# Mutating a nanobody against Arabidopsis plastid-lipid-associated protein 5

Target, probable plastid-lipid-associated protein 5 (chloroplastic) from Arabidopsis thaliana: IQAVFSFPPRNGGAEKRKQLKHELVEAIEPLERGATASPDDQLLIDQLARKVEAVNPTKEPLKSDLINGKWELIYTTSAAILQAKKPRFLRSLTNYQCINMDTLKVQRMETWPFYNSVTGDLTPLNSKTVAVKLQVFKILGFIPVKAPDGTARGELEITYVDEELRISRGKGNLLFILKMFDPTYRIPL

Starting nanobody (VHH): QLQLVETGGGLVKPGGSLRLSCVVSGFTSSTNFMAWVRQAPGKELEWVSSIVLDDGKTYYEDSVKGRFTISTDNAKNTLYLQMSSLKPEDTAVYYCARLVYTSWDGQTHHWGQGTQVTVSS

The target site includes a hydrophobic stretch from Phe137 to Val145, met by the nanobody's CDR loops and framework. CDR3 also reaches target strand residues Arg108, Val132 and Arg153 to Leu156, while the framework meets the helical target residues Phe89 and Leu90. Numbering is sequential along each chain, and residues below belong to the nanobody unless marked as the target's.

All structures and outcomes here come from computer prediction, and none has been measured in an experiment. Each variant is compared with the template, the best design so far, which is initially the starting nanobody.

## Variant 1

What does Ser30Leu + Phe33Leu + Gln107Met do?

Prediction: It probably ranks worse. In the template, Phe33 rests on target Ile139, Ile143 and Val145, and Gln107 hydrogen-bonds to target Arg108. The variant cannot be placed reliably, so the cause stays open.

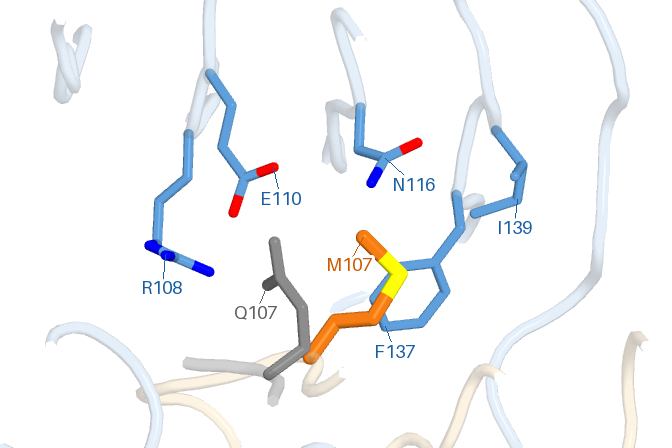
Gln107Met near target Arg108 and Phe137, with the old side chain gray, the new one orange and target residues blue. In every panel, a dashed line is a polar contact in that particular model; the text follows the consensus of the predictions, so the two can differ.

## Variant 2

How does Asn32Ser + Phe33Tyr + His109Phe fare?

Prediction: It ranks better and becomes the template. His109 hydrogen-bonds to target Asn116, whereas Phe109 packs against target Asn116 and Ile139 and bonds through its backbone to target Lys86. Tyr33 keeps the old ring's partners, and Ser32 grazes target Val145. Added hydrophobic packing may help, though no mutation is isolated.

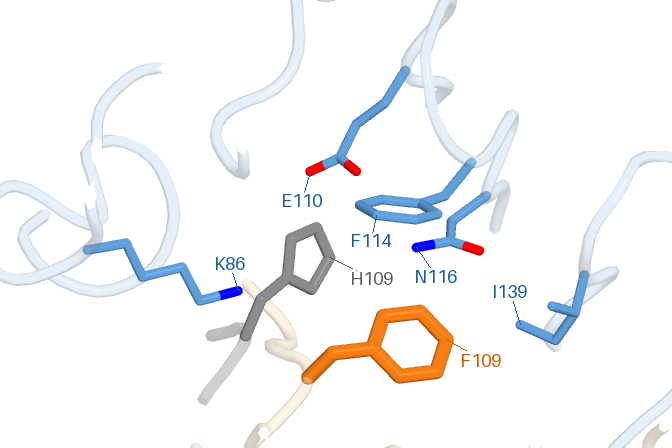
His109Phe beside target Lys86, Asn116 and Ile139.

## Variant 3

What follows from Tyr33Trp + Trp104Leu + Gly106Tyr?

Prediction: It scores far below the template, with no dependable pose. Trp104 normally lies against target Val132, Ala152 to Gly154 and Leu156. Leucine may underfill that space, or either enlarged side chain may crowd the interface.

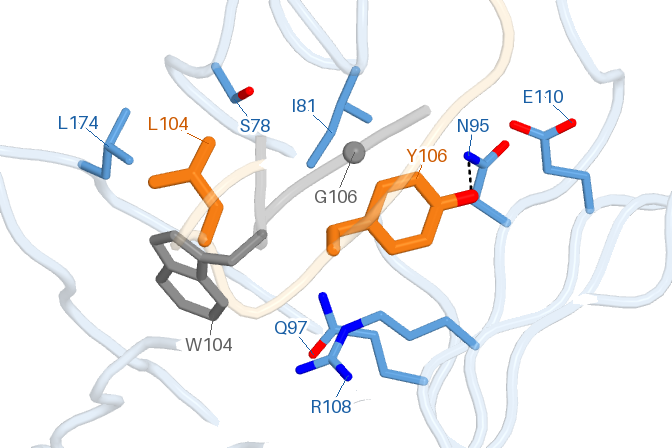
Trp104Leu + Gly106Tyr near target Ile81, Gln97 and Arg108.

## Variant 4

What is the effect of Tyr33Val alone?

Prediction: It is expected to hurt binding. Val33 retains target Ile139 and Val145 but no longer reaches target Ile143. The pose shifts, and CDR3 loses backbone hydrogen bonds to target Arg108 and Lys86. An aromatic ring seems to span this patch and steady the nanobody.

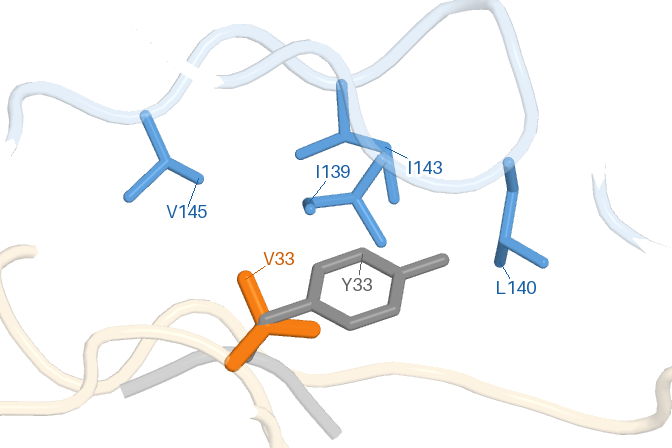
Tyr33Val beside target Ile139, Ile143 and Val145.

## Variant 5

Where does Tyr33Phe + Tyr101Lys + Gln107Met rank?

Prediction: It ranks worse. Tyr101 contacts target Leu134, Phe137, Pro148, Thr151 and Ala152, of which Lys101 keeps only Thr151 in a shifted pose. Phe33 and Met107 preserve their predecessors' packing, so a charge in nonpolar surroundings is the likeliest cause.

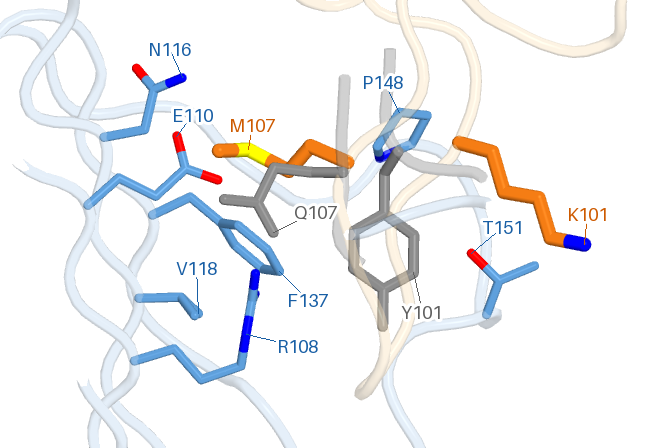
Tyr101Lys + Gln107Met near target Phe137, Pro148 and Thr151.

## Variant 6

How does Asp105Gln compare?

Prediction: It probably scores below the template. Glutamine keeps the hydrogen bonds to target Ser78 and Arg108 and the contact with target Leu174, so local contacts offer no explanation. Elsewhere, Trp104 loses its backbone bond to target Arg108, amid other gains and losses.

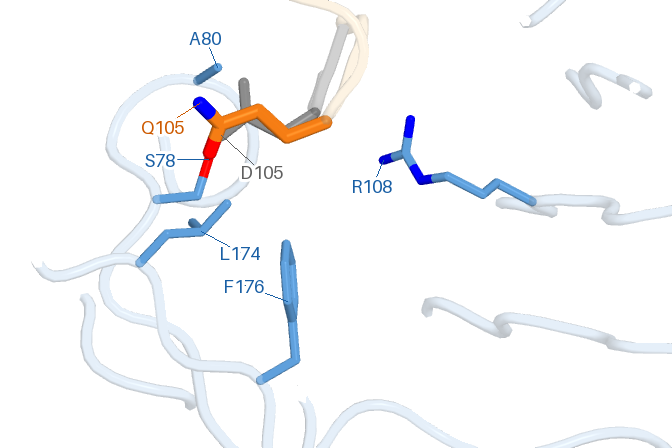
Asp105Gln beside target Ser78, Arg108 and Leu174.

## Variant 7

What happens with Thr31Asp + Trp104Glu + Asp105Gln?

Prediction: Predicted binding is far weaker, and no trustworthy complex emerges. Acids replace Thr31, which touches target Phe137, and Trp104, which touches target Val132 and Leu156. Burying charge against these hydrocarbon side chains is plausibly costly.

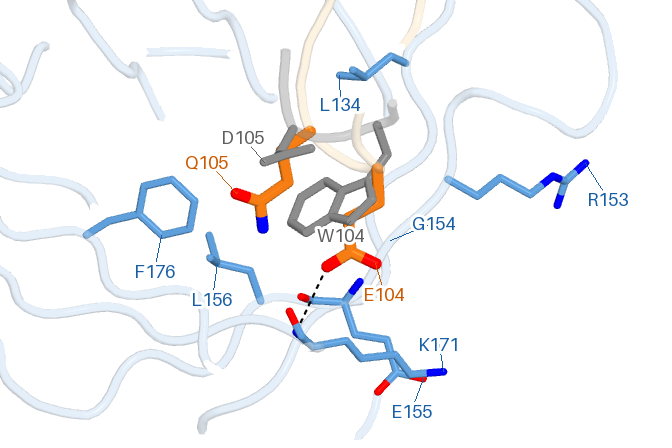
Trp104Glu + Asp105Gln near target Leu134, Glu155 and Leu156.

## Variant 8

How does Leu99Ile + Tyr101Ser + Asp105His score?

Prediction: It falls far below the template, and its placement is uncertain. Serine may be too small and polar for target Phe137 and Pro148, and histidine may disturb the bond to target Ser78. These effects cannot be separated.

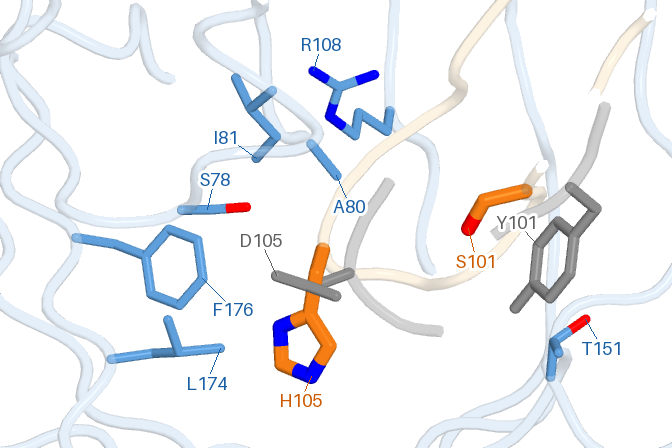
Tyr101Ser + Asp105His near target Ser78, Thr151 and Leu174.

## Variant 9

What comes of Trp104Glu + Asp105Tyr + Phe109Gln?

Prediction: It is predicted to impair binding severely. No reliable pose remains to inspect. Losing the Trp104 ring is again a suspect, although the Phe109 ring against target Ile139 and the Asp105 carboxylate disappear too.

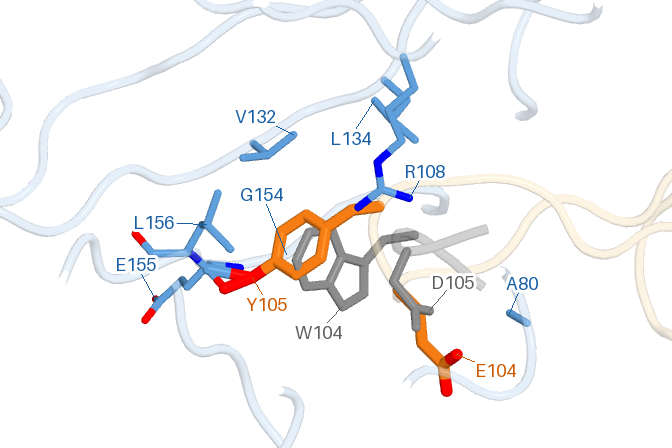
Trp104Glu + Asp105Tyr near target Arg108, Val132 and Leu156.

## Variant 10

Where does Ser30Trp + Thr31Ile + Asp105Asn stand?

Prediction: It scores below the template. Asn105 adds contact with target Phe176 but lacks aspartate's hydrogen bond to target Ser78. Residue 31 moves from target Phe137 to target Pro148, which Trp30 only skims. The missing bond may contribute.

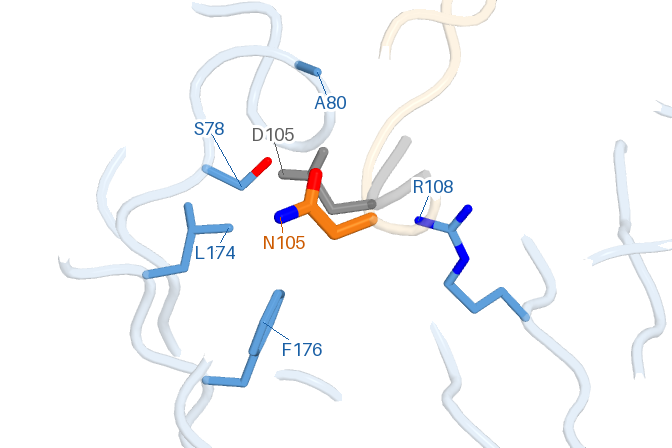
Asp105Asn beside target Ser78, Leu174 and Phe176.

## Variant 11

What does Tyr33Phe + Ser103Gly + Gln107Phe do?

Prediction: It ranks about level, so the template stays. Phe107 keeps target Phe137, adding packing against target Asn116 and a backbone bond to target Gln83. Phe33 retains tyrosine's partners, suggesting that the ring matters more than the hydroxyl.

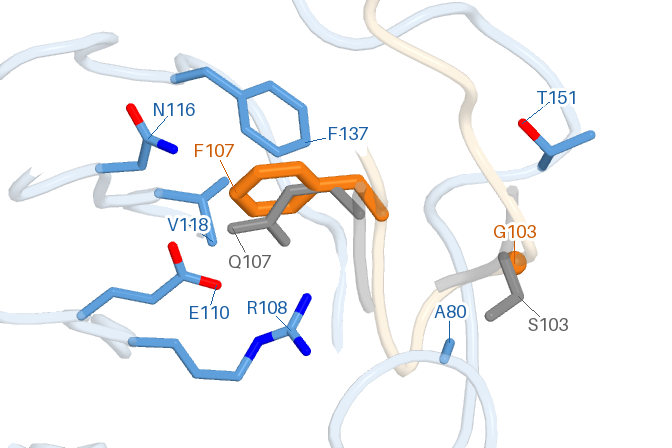
Ser103Gly + Gln107Phe near target Asn116, Phe137 and Thr151.

## Variant 12

How does Tyr33Phe + Tyr101Ala + Phe109Trp fare?

Prediction: Predicted binding is weaker, and the pose is unresolved. Alanine may leave target Phe137 and Pro148 poorly covered, or tryptophan may be too bulky beside target Asn116 and Ile139.

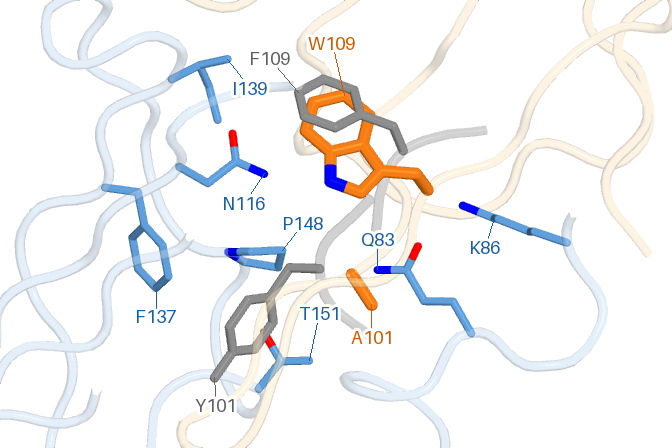
Tyr101Ala + Phe109Trp near target Asn116, Ile139 and Pro148.

## Variant 13

What does Gln107Phe do by itself?

Prediction: The ranking is essentially unchanged, and the mutation is not kept. The ring extends contact beyond target Phe137 to target Asn116, Ser117 and Val118. However, Trp104 and Asp105 lose their backbone bonds to target Arg108, which may cancel the gain.

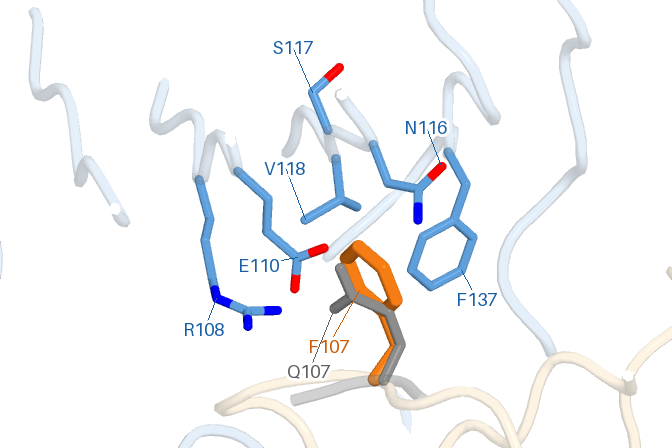
Gln107Phe beside target Asn116, Ser117, Val118 and Phe137.

## Variant 14

Where does Leu99Ala + Ser103Gly + Gln107Phe rank?

Prediction: It scores slightly above the template and replaces it. Ala99 gives up target Phe137, while Phe107 covers target Asn116, Phe137 and Ile139. Gly103, like serine, only brushes target Thr151, and Tyr101 gains a hydrogen bond to the backbone of target Lys146. The small benefit belongs to the combination.

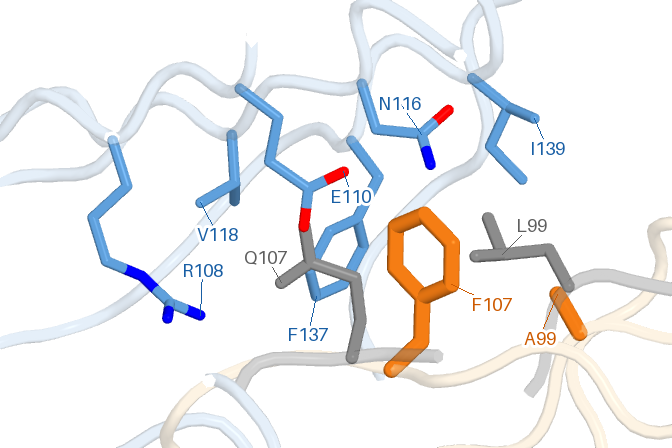
Leu99Ala + Gln107Phe near target Asn116, Phe137 and Ile139.

## Variant 15

What happens with Ala99Leu + Tyr101Val + Gly103Ser?

Prediction: It is predicted to improve binding and becomes the template. The restored Leu99 lies against target Phe137 and Ile139. Val101 loses the bond to target Lys146 but keeps target Phe137 and Pro148, adding target Ala152 and a backbone bond to target Thr151.

This sequence differs from variant 13 only by Tyr101Val, which points to valine as the source of the gain. A compact hydrophobic side chain may let the loop settle closer.

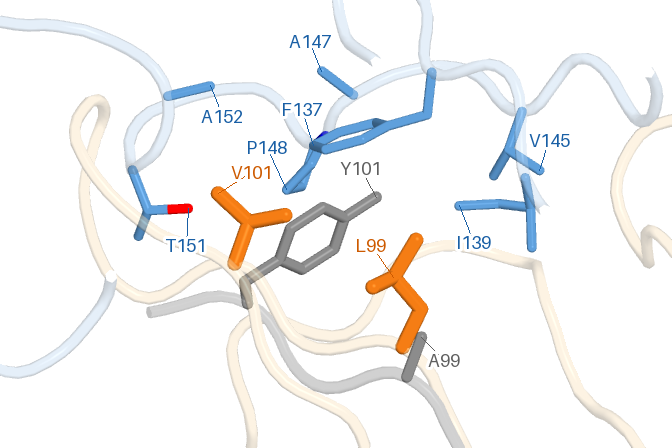
Ala99Leu + Tyr101Val near target Phe137, Ile139, Pro148 and Thr151.

## Variant 16

How does Tyr33Phe + Val52Ile + Leu99Ala compare?

Prediction: It ranks far worse. Phe33 keeps its partners and Ile52 settles against target Ile143, but Ala99 loses target Phe137 and scarcely reaches target Ile139. Val101 and Trp104 lose backbone bonds to target Thr151. Since variant 14 tolerates Ala99, leucine may matter more once residue 101 is small, or Ile52 may be responsible.

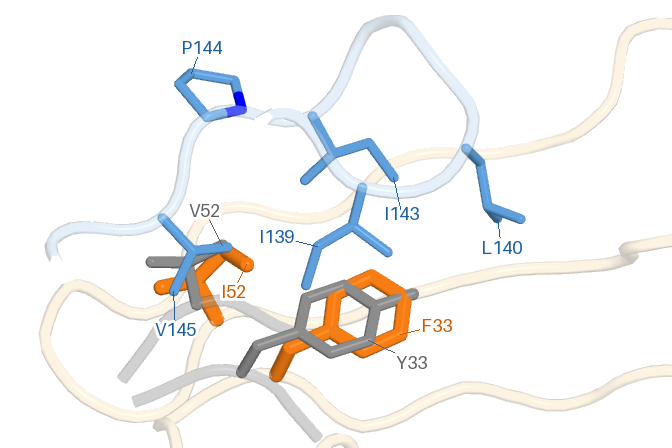
Tyr33Phe + Val52Ile beside target Ile139, Ile143 and Val145.

## Variant 17

What is the effect of Thr31Ile?

Prediction: It is expected to hurt slightly. Threonine touches target Val145 and Pro148, whereas isoleucine keeps only the latter. Trp104 gains packing but loses its backbone bond to target Thr151, and Leu99 leaves target Ile139, so the extra bulk may nudge CDR3.

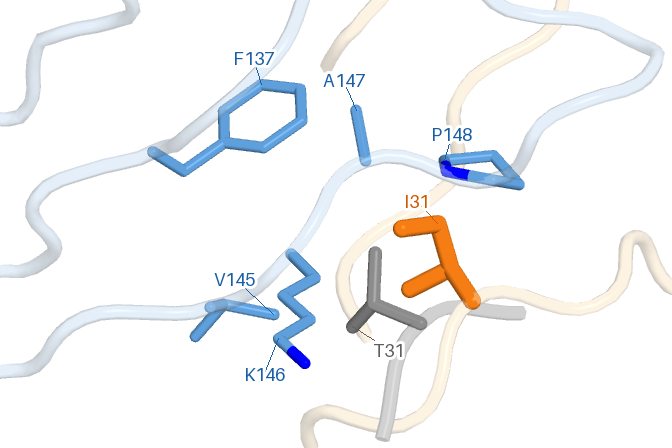
Thr31Ile beside target Val145 and Pro148.

## Variant 18

How does Tyr59Arg + Phe107Arg + Thr108Glu score?

Prediction: It scores far below the template. Arg107 forms a salt bridge with target Glu110 but sits close to the like charge of target Arg108. Arg59 loses target Phe142, and Glu108 lacks threonine's hydrogen bond to target Lys86. Repulsion and lost contacts plausibly outweigh the salt bridge.

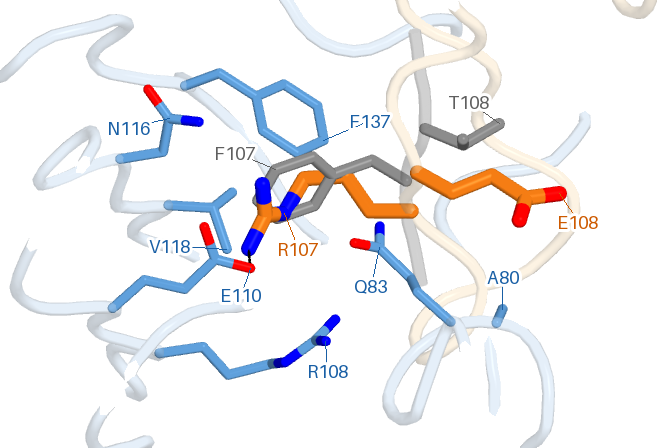
Phe107Arg + Thr108Glu near target Gln83, Arg108 and Glu110.

## Variant 19

What follows from Phe107Val?

Prediction: Predicted binding is stronger, and the mutation is kept. Valine retains target Phe137 while giving up target Arg108, Glu110 and Asn116. Trp104 now packs against target Arg108 and Leu134, and its backbone pairing moves from target Thr151 to target Arg153. The smaller neighbor may let tryptophan seat more fully.

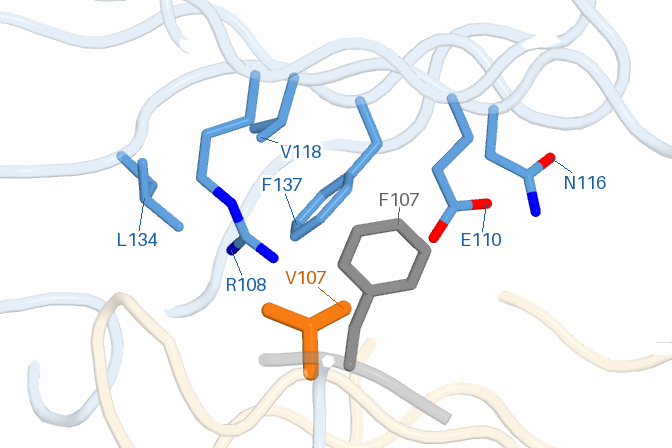
Phe107Val beside target Arg108, Leu134 and Phe137.

## What the target favors

Variant 19 is the best design overall. It carries Asn32Ser + Phe33Tyr + Tyr101Val + Gln107Val + His109Phe and ranks far above the start, with a confidently predicted interface.

Final sequence: QLQLVETGGGLVKPGGSLRLSCVVSGFTSSTSYMAWVRQAPGKELEWVSSIVLDDGKTYYEDSVKGRFTISTDNAKNTLYLQMSSLKPEDTAVYYCARLVVTSWDGVTFHWGQGTQVTVSS

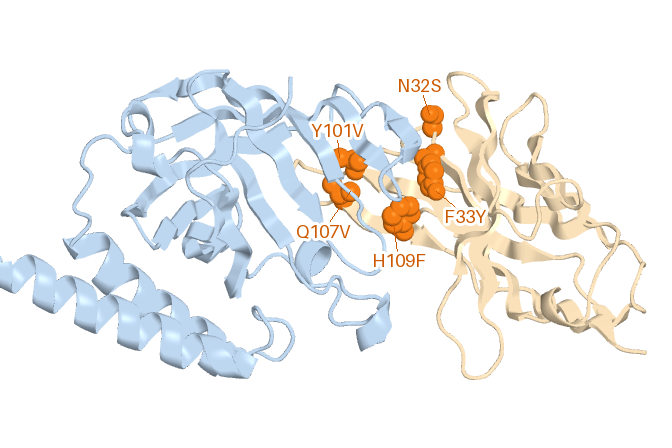
The final complex, with the target pale blue, the nanobody pale orange and side chains that differ from the start as orange spheres.

The predictions favor Trp104 as the apparent anchor among target Arg108, Val132, Leu134, Leu156 and Phe176. Every variant replacing it ranks far worse, although each carries other mutations. Beside it they favor Asp105, hydrogen-bonded to target Ser78, where even glutamine probably ranks lower.

Around target Phe137, they favor aliphatic side chains of moderate size: Leu99, Val101 and Val107. Valine outranks the aromatic tried at both 101 and 107, so a larger side chain need not fit better. Rings are favored at 33, across target Ile139, Ile143 and Val145, and possibly at 109, where phenylalanine meets target Ile139. Trp47 and Tyr59 complete the hydrophobic contact around target Phe142.

The predictions argue against shrinking residue 33 and, mildly, against isoleucine at 31. On the less direct evidence of combined mutations, they also disfavor charge at 101 or 104, alanine or serine at 101, and a positive charge at 107 beside target Arg108.